A proline, the first of a consecutive pair in a loop near the N-terminus, was the most distinctive residue of the site studied on a C1q domain-containing protein from Bacillota. Its ring offered a rigid, nonpolar surface to the binder, a nanobody (VHH) of 118 residues. Every structure and outcome described here was computed from models of the interface, and none was measured.

Target sequence: MFSAYSTPPASGSNNNPLEFDQNAESVGTGITHTAGSSDFTVTAPGLYTAAFHTNAAPASGVNFPLTVTLLLQQNGTAVPGAAAQHTFHTSADNATLSFSFPLQISSTPSVLRVMAQGGNFLYSAASFSLYKIG

Starting nanobody: QVQLQESGGGLVQAGGSLRLSCAASAANFSDYSLGWYRQAPGKERAAAAAADSEGIIYAADSVKGRFTISRDNAKNTVYLQMNSLKPEDTAVYYCAAWSWTNGLRMYWGQGTQVTVSS

Predicted complex (target, then binder):
């Protein structure tokens, strides 16, 4: 089990992964993450559950509508079904984006990250948790 | 509408201390989360420390145990006490205030330079 989070607002942008400033819970040795980085390295094969949550808002000066997609990548490739999307229509909009998805990891090391697509946004109270369940 | 004004930056030797202050003009200052962000040369601006409106404190791993954020709601002021300074702490430090009451509203000061010599 491994979890990381980021609480103060941070900037997100198209084709840049989210960063998690704090390492929180860690049980076992098969998952590593450097605080402040985007990448979670898995070194033990198995069945995992990944869970992600963040609050999001448009960045200053963006054009509307703005659609932001947050998606899980494994080794740079999107994991089908592990994504969340929101379309902002005004600067006053905010959203919660989350996904939870079982993931078979057969080849290690495997690098997981939450990738952003769309445009410029702010995210806060972000969390990522990874549990080995089999 | 929030206006923020930083003070207390400057040049300091490694191992030294500085205290940053940020005066805010805001109705309902106590409703805002407050923070200190920093931008080192060649890097993106990132949160160093924050205090939310409920009093929960955040500090980045790189500054834990060395930097202490505090807020004085009676004076509309947030402080950053920086101890045991290192050359890698050299950055422009920005005071920030934010709330989620109508989207995410981020307010920024103009920044104050902190330079830590080795």
């Amino acid at each position: 089990m491994f979890s990381a989070y980021s609480t103060p607002p941070a900037s997100g942008s198209n084709n840049n992964p989210l960063e998690f400033d704090q390492n929180a819970e860690s049980v076992g040795t098969g998952i590593t993450h450097t605080a402040g980085s985007s990448d979670f390295t898995v070194t033990a094969p198995g069945l995992y559950t990944a869970a992600f949550h963040t609050n999001a808002a448009p960045a200053s000066g963006v054009n509307f509508p703005l659609t932001v997609t947050l998606l899980l990548q494994q080794n740079g490739t999107a994991v089908p079904g592990a994504a969340a999307q929101h379309t902002f229509h005004t600067s006053a909009d905010n959203a919660t984006l989350s996904f939870s998805f079982p993931l078979q990891i057969s080849s290690t090391p495997s690098v997981l990250r939450v990738m952003a697509q769309g445009g410029n946004f702010l995210y806060s109270a972000a969390s990522f948790s990874l549990y080995k369940i089999g | 509408q929030v206006q923020l004004q930083e003070s207390g930056g400057g040049l300091v030797q490694a191992g030294g201390s500085l205290r940053l202050s940020c005066a805010a003009s805001a109705a309902n200052f106590s409703d805002y989360s407050l923070g200190w962000y920093r931008q080192a040369p060649g890097k993106e601006r990132a949160a160093a420390a924050a205090a939310d409106s409920e009093g929960i404190i955040y500090a980045a791993d790189s500054v834990k145990g060395r930097f202490t954020i505090s807020r004085d709601n009676a004076k509309n002021t947030v402080y950053l006490q920086m101890n045991s300074l290192k050359p890698e702490d050299t950055a422009v430090y920005y005071c920030a205030a934010w709330s989620w009451t109508n989207g995410l509203r981020m307010y920024w000061g103009q920044g104050t330079q902190v330079t830590v010599s080795s």

Residues were numbered sequentially along each chain, without an antibody scheme. In the starting model, the target's P8 lay against the binder's A47, A50, Y58 and W98, while its neighbour P9 met W98, L104 and M106 and formed a backbone hydrogen bond with framework Y37. On one side, CDR2 engaged the target's D21 and Q22. On the other, CDR3 reached the target's N55 to A57, A92, N94 and L122. The starting design served as the first running best.

The first mutant, D31->S in CDR1, left predicted affinity essentially unchanged. Neither the aspartate nor the serine kept a steady contact with the target, so the lost charge probably had little to act on. The swap was not kept.

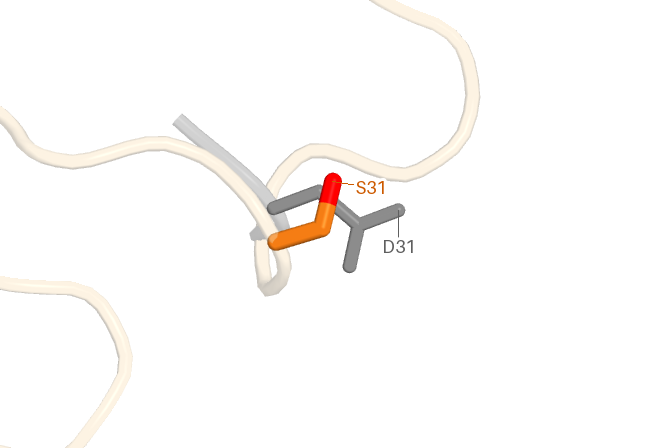
The D31->S swap, with no target residue near enough to draw; close-ups show the old side chain in gray, the new one in orange and target residues in blue. Here and below, any dashes link polar atoms that lie close in one sampled model; the discussion ignores those that don't recur across predictions.

Combining Y58->F in CDR2 with G103->S and M106->K in CDR3 produced a large predicted loss. Y58 had rested against the target's P8, D21 and Q22 and hydrogen-bonded to D21, G103 had bonded backbone to backbone with the target's A92, and M106 had covered P9. The mutant removed a hydroxyl, added a side chain at the glycine and put a charge where a proline had been covered. It could not be placed reliably on the target, and no single swap could be blamed.

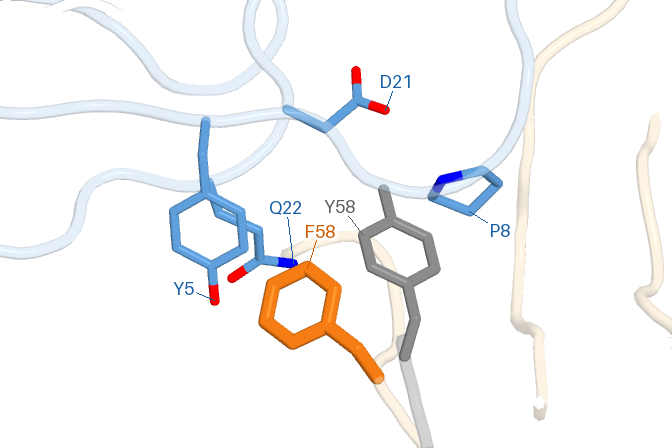
Y58->F laid onto the earlier pose, with the target's Y5, P8, D21 and Q22.

L104->K in CDR3 was predicted to be severely damaging. The leucine had nestled against the target's P9, A57 and L122, all nonpolar, and with lysine no dependable binding mode emerged. The likely cause was the cost of taking a charged amine out of water and into a hydrophobic patch.

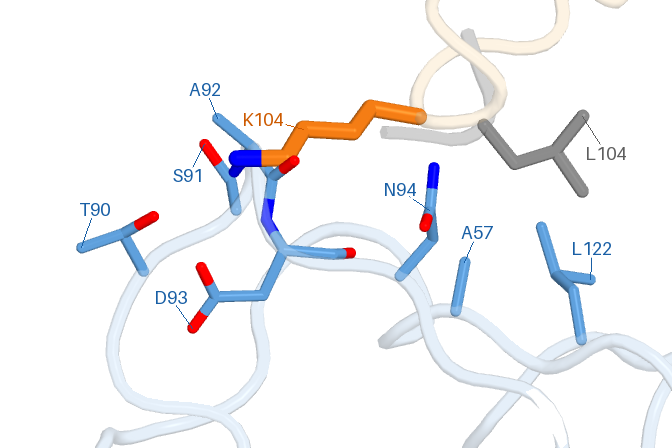
L104->K laid onto the earlier pose, among target residues including A57, A92, N94 and L122.

Y58->H was predicted to be tolerated, finishing about level with the running best. The histidine kept the hydrogen bond to the target's D21 and the contact with P8, and leaned on T7 in place of Q22. The binder's D61 also gained a hydrogen bond to the backbone of the target's N23. A smaller aromatic ring able to donate a hydrogen bond apparently did the same job, and tyrosine stayed.

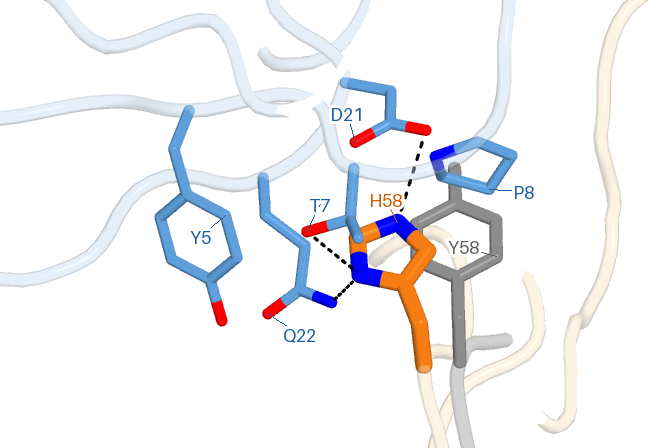
Y58->H beside the target's Y5, T7, P8, D21 and Q22.

With R105->K in CDR3, predicted affinity neither rose nor fell appreciably. The arginine had only grazed the target's S91 and A92, and the lysine made no lasting contact. Exchanging one positive residue for another at the rim seemed to matter little, so the starting design remained the running best.

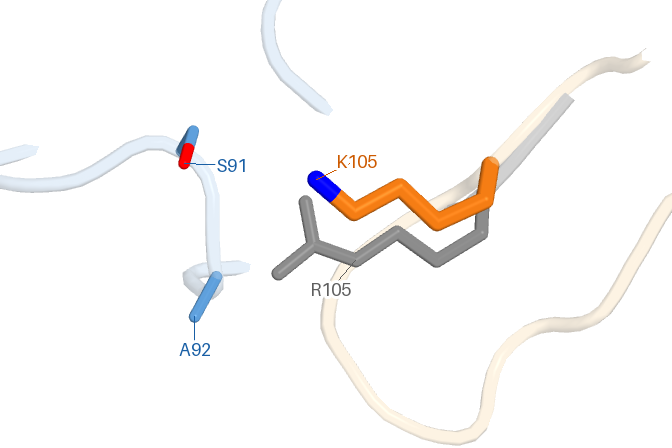
R105->K near the target's S91 and A92.

A mutant carrying I56->V in CDR2 with W100->L and T101->I in CDR3 came out ahead in the prediction. The tryptophan had spread over the target's N55, A56, A57 and N94, whereas the leucine touched only N55. Positions 56 and 101 had no steady contact before or after.

The pose shifted, however. The binder's L104 gained the target's Y123 and S124, and N102 formed a backbone hydrogen bond to N94. In exchange, Y58 lost its hydrogen bond to D21 and its contact with Q22, and the binder's A59 lost its backbone bond to Q22. A smaller residue at 100 may have let CDR3 settle differently, but the swaps were never separated. All three were carried forward in the new running best.

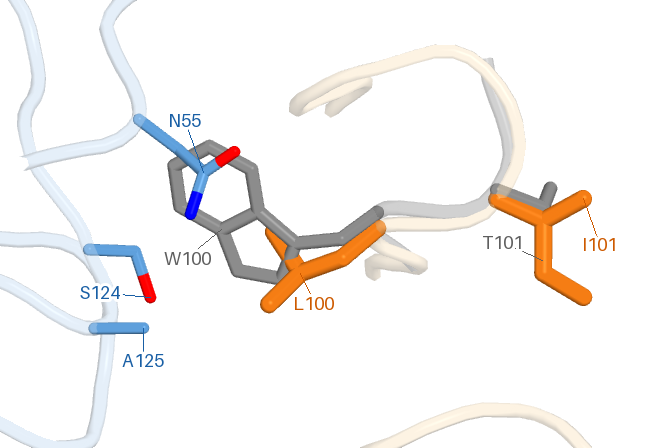
W100->L and T101->I, with the old binder laid onto the new pose beside the target's N55, S124 and A125.

Predicted affinity fell steeply when A50->F and Y58->N in CDR2 were joined by W98->R in CDR3. All three original residues had touched the target's P8, with Y58 also reaching D21 and W98 reaching P9. The mutant found no reliable pose. Proline rings pack well against aromatic faces, so losing two such faces could have been costly, as could the added bulk at 50 or the charge at 98.

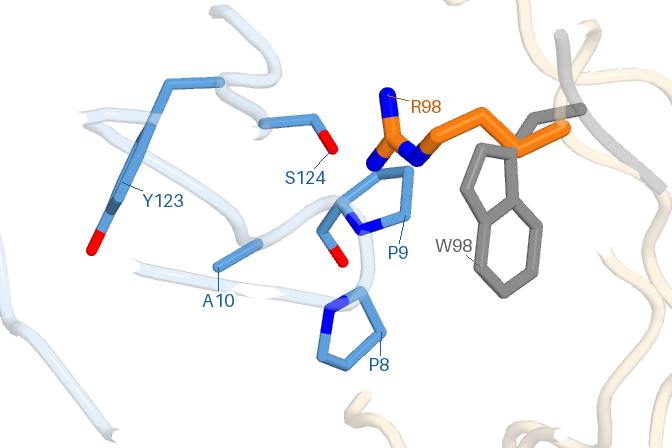
W98->R laid onto the earlier pose, with the target's P8, P9, A10, Y123 and S124.

L34->M in CDR1, V56->T in CDR2 and N102->R in CDR3 together gave neither a predicted gain nor a loss. The first two positions had no steady target contact in either form. Arginine at 102 retained the hydrogen bond to the target's N94, presumably because that bond used the backbone and left the side chain free to vary. None of these swaps was adopted.

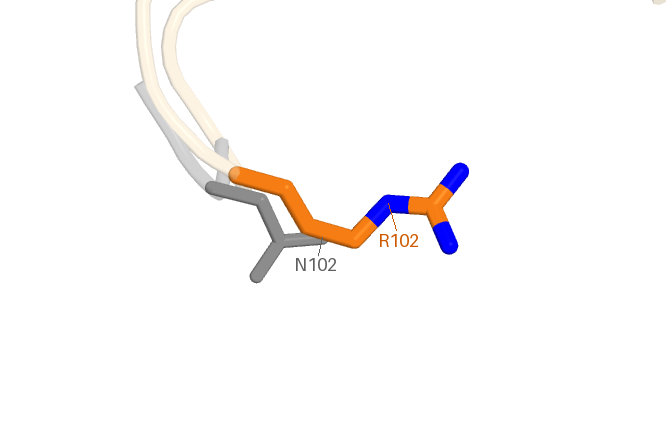
N102->R, with no target residue near enough to draw.

The combination of Y58->N, W98->F and L100->F came out far behind in the prediction. The original residues had covered the target's P8 and D21, P8 and P9, and N55, respectively, and the mutant yielded no trustworthy complex. Shrinking both side chains around the prolines was a plausible cause, though the phenylalanine at 100 could not be excluded.

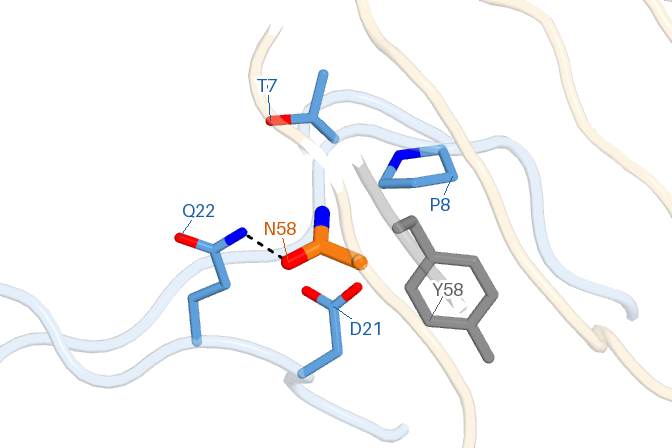
Y58->N beside the target's T7, P8, D21 and Q22.

Y58->F, W98->V and G103->N made a mutant that was greatly inferior by the score. Again the model could not settle on a pose. Valine offered much less surface than the tryptophan that had spanned the target's P8 and P9, the ring at 58 lost its polar group near D21, and asparagine replaced a glycine that had brushed N94. Their separate contributions remained unknown.

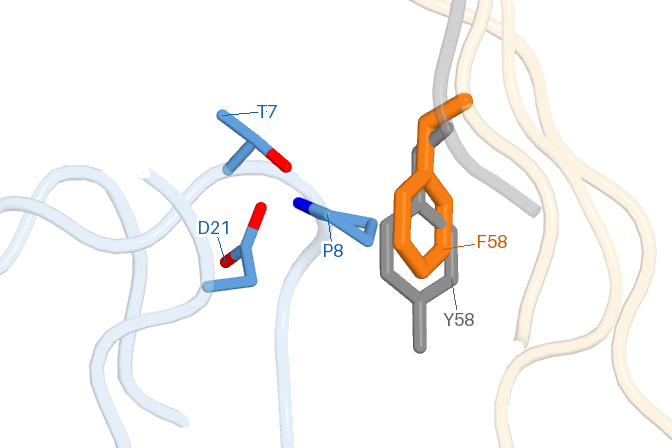
Y58->F laid onto the earlier pose, with the target's T7, P8 and D21.

G103->E alone caused a large predicted loss. Although the glycine had made only glancing contact with the target's N94, the glutamate mutant had no convincing pose. Glycine takes little room and permits backbone angles unfavorable to other residues, and CDR3 may have needed either property. That reading also fitted the earlier mutants containing serine or asparagine here.

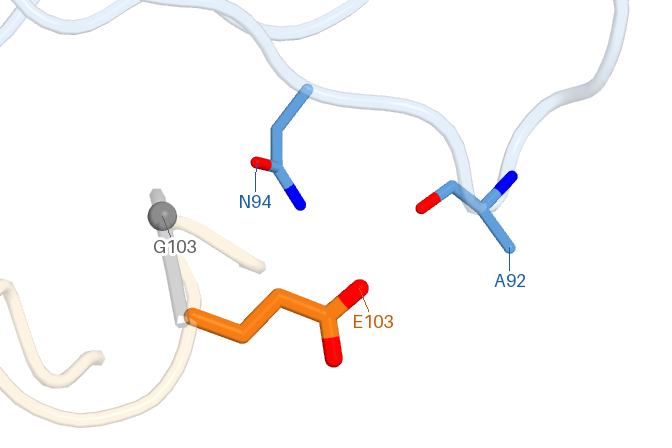
G103->E laid onto the earlier pose, near the target's A92 and N94.

D52->S in CDR2 was predicted to be advantageous. The aspartate had made no steady contact, and the serine only skimmed the target's T7. Around it, the binder's V56 gained contacts with T7 and Q22 and L104 regained P9, while N102 lost its backbone bond to N94. A smaller, uncharged residue may have allowed CDR2 to lie closer to the target. This mutant became the running best.

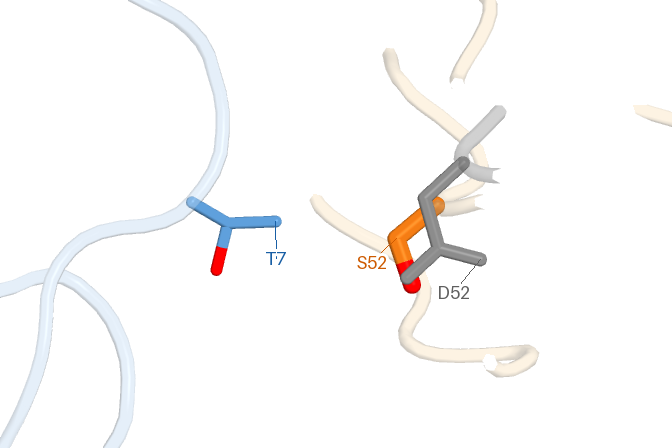
D52->S beside the target's T7.

After I57->L in CDR2, predicted affinity dropped sharply. The isoleucine had formed a backbone hydrogen bond to the target's Q22, whereas the leucine held no steady contact. The binder's Y58 and A59 picked up Q22, but V56 lost T7 and Q22, and A50 lost P8. Moving the side chain's branch point thus appeared to disturb how this stretch sat on the target.

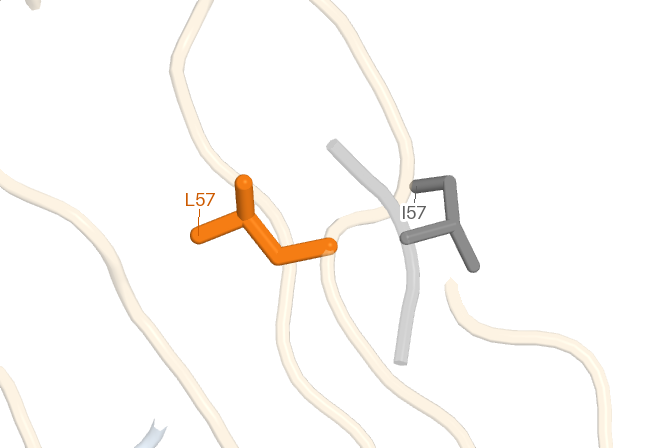
I57->L, with the old binder laid onto the new pose and no target residue near enough to draw.

I57->G was also predicted to be very damaging. Here the backbone bond to the target's Q22 survived, so the contacts did not explain the result. Taken with the leucine mutant, it suggested that the β-branched isoleucine supported the local shape of CDR2, and isoleucine was retained.

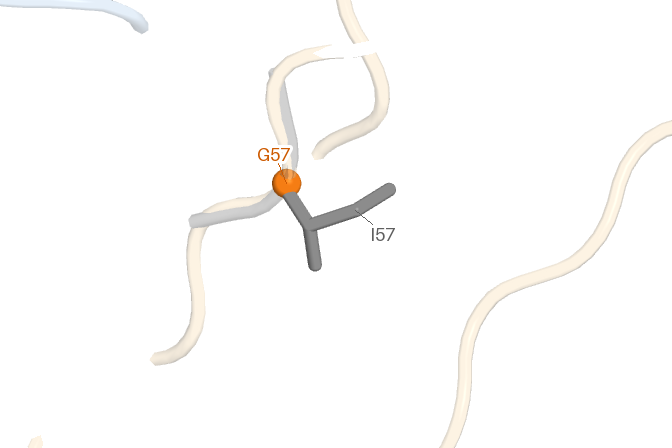
I57->G, with no target residue near enough to draw.

S33->G in CDR1 brought a predicted gain. Neither residue contacted the target steadily, but CDR3 adjusted: N102 recovered its backbone hydrogen bond to the target's N94, while L104 gave up a backbone bond to that residue and gained contact with N55. The effect was probably indirect, perhaps through extra room or flexibility beside CDR3. The swap was kept.

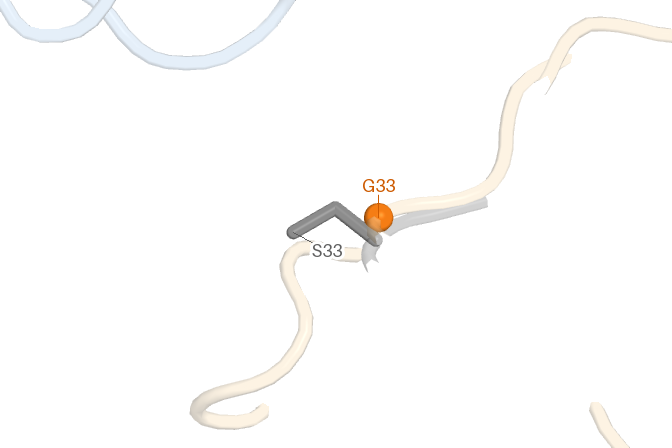
S33->G, with no target residue near enough to draw.

That mutant was the best design overall, combining S33->G, D52->S, I56->V, W100->L and T101->I. It came out far ahead of the start in the prediction, with a confidently modelled interface.

Final nanobody: QVQLQESGGGLVQAGGSLRLSCAASAANFSDYGLGWYRQAPGKERAAAAAASSEGVIYAADSVKGRFTISRDNAKNTVYLQMNSLKPEDTAVYYCAAWSLINGLRMYWGQGTQVTVSS

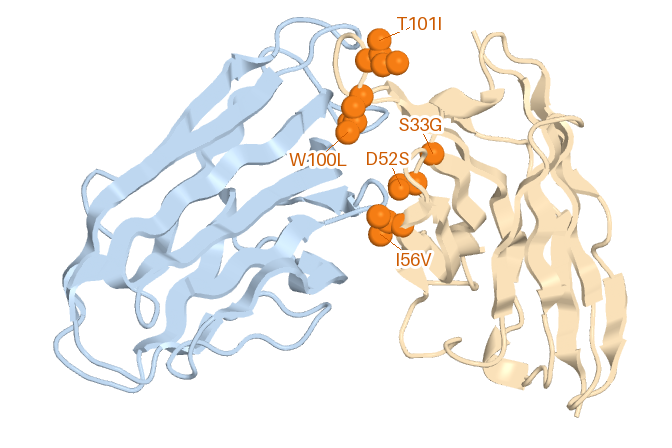
The whole final complex, with the target in pale blue, the binder in pale orange and side chains that differ from the start as orange spheres.

The predictions favored a binder that enclosed the target's P8 and P9 with small residues at 47 and 50, tryptophan at 98, methionine at 106 and a hydrogen bond from Y37. Position 58 suited a polar aromatic ring, with histidine matching tyrosine in the starting pose. Hydrophobic L104 covered the target's N55 to A57 and L122 to S124, with L100 alongside on N55. Hydrogen bonds involving backbone atoms secured the edges, from the binder's I57 to Q22, N102 to N94 and R105 to A92. Small, uncharged residues were favored at 33 and 52, while 31, 102 and 105 accepted the swaps tried. The changes to avoid were lysine at 104, replacement of G103 or I57 and, on the weaker evidence of combined swaps, simultaneous alteration of Y58 and W98.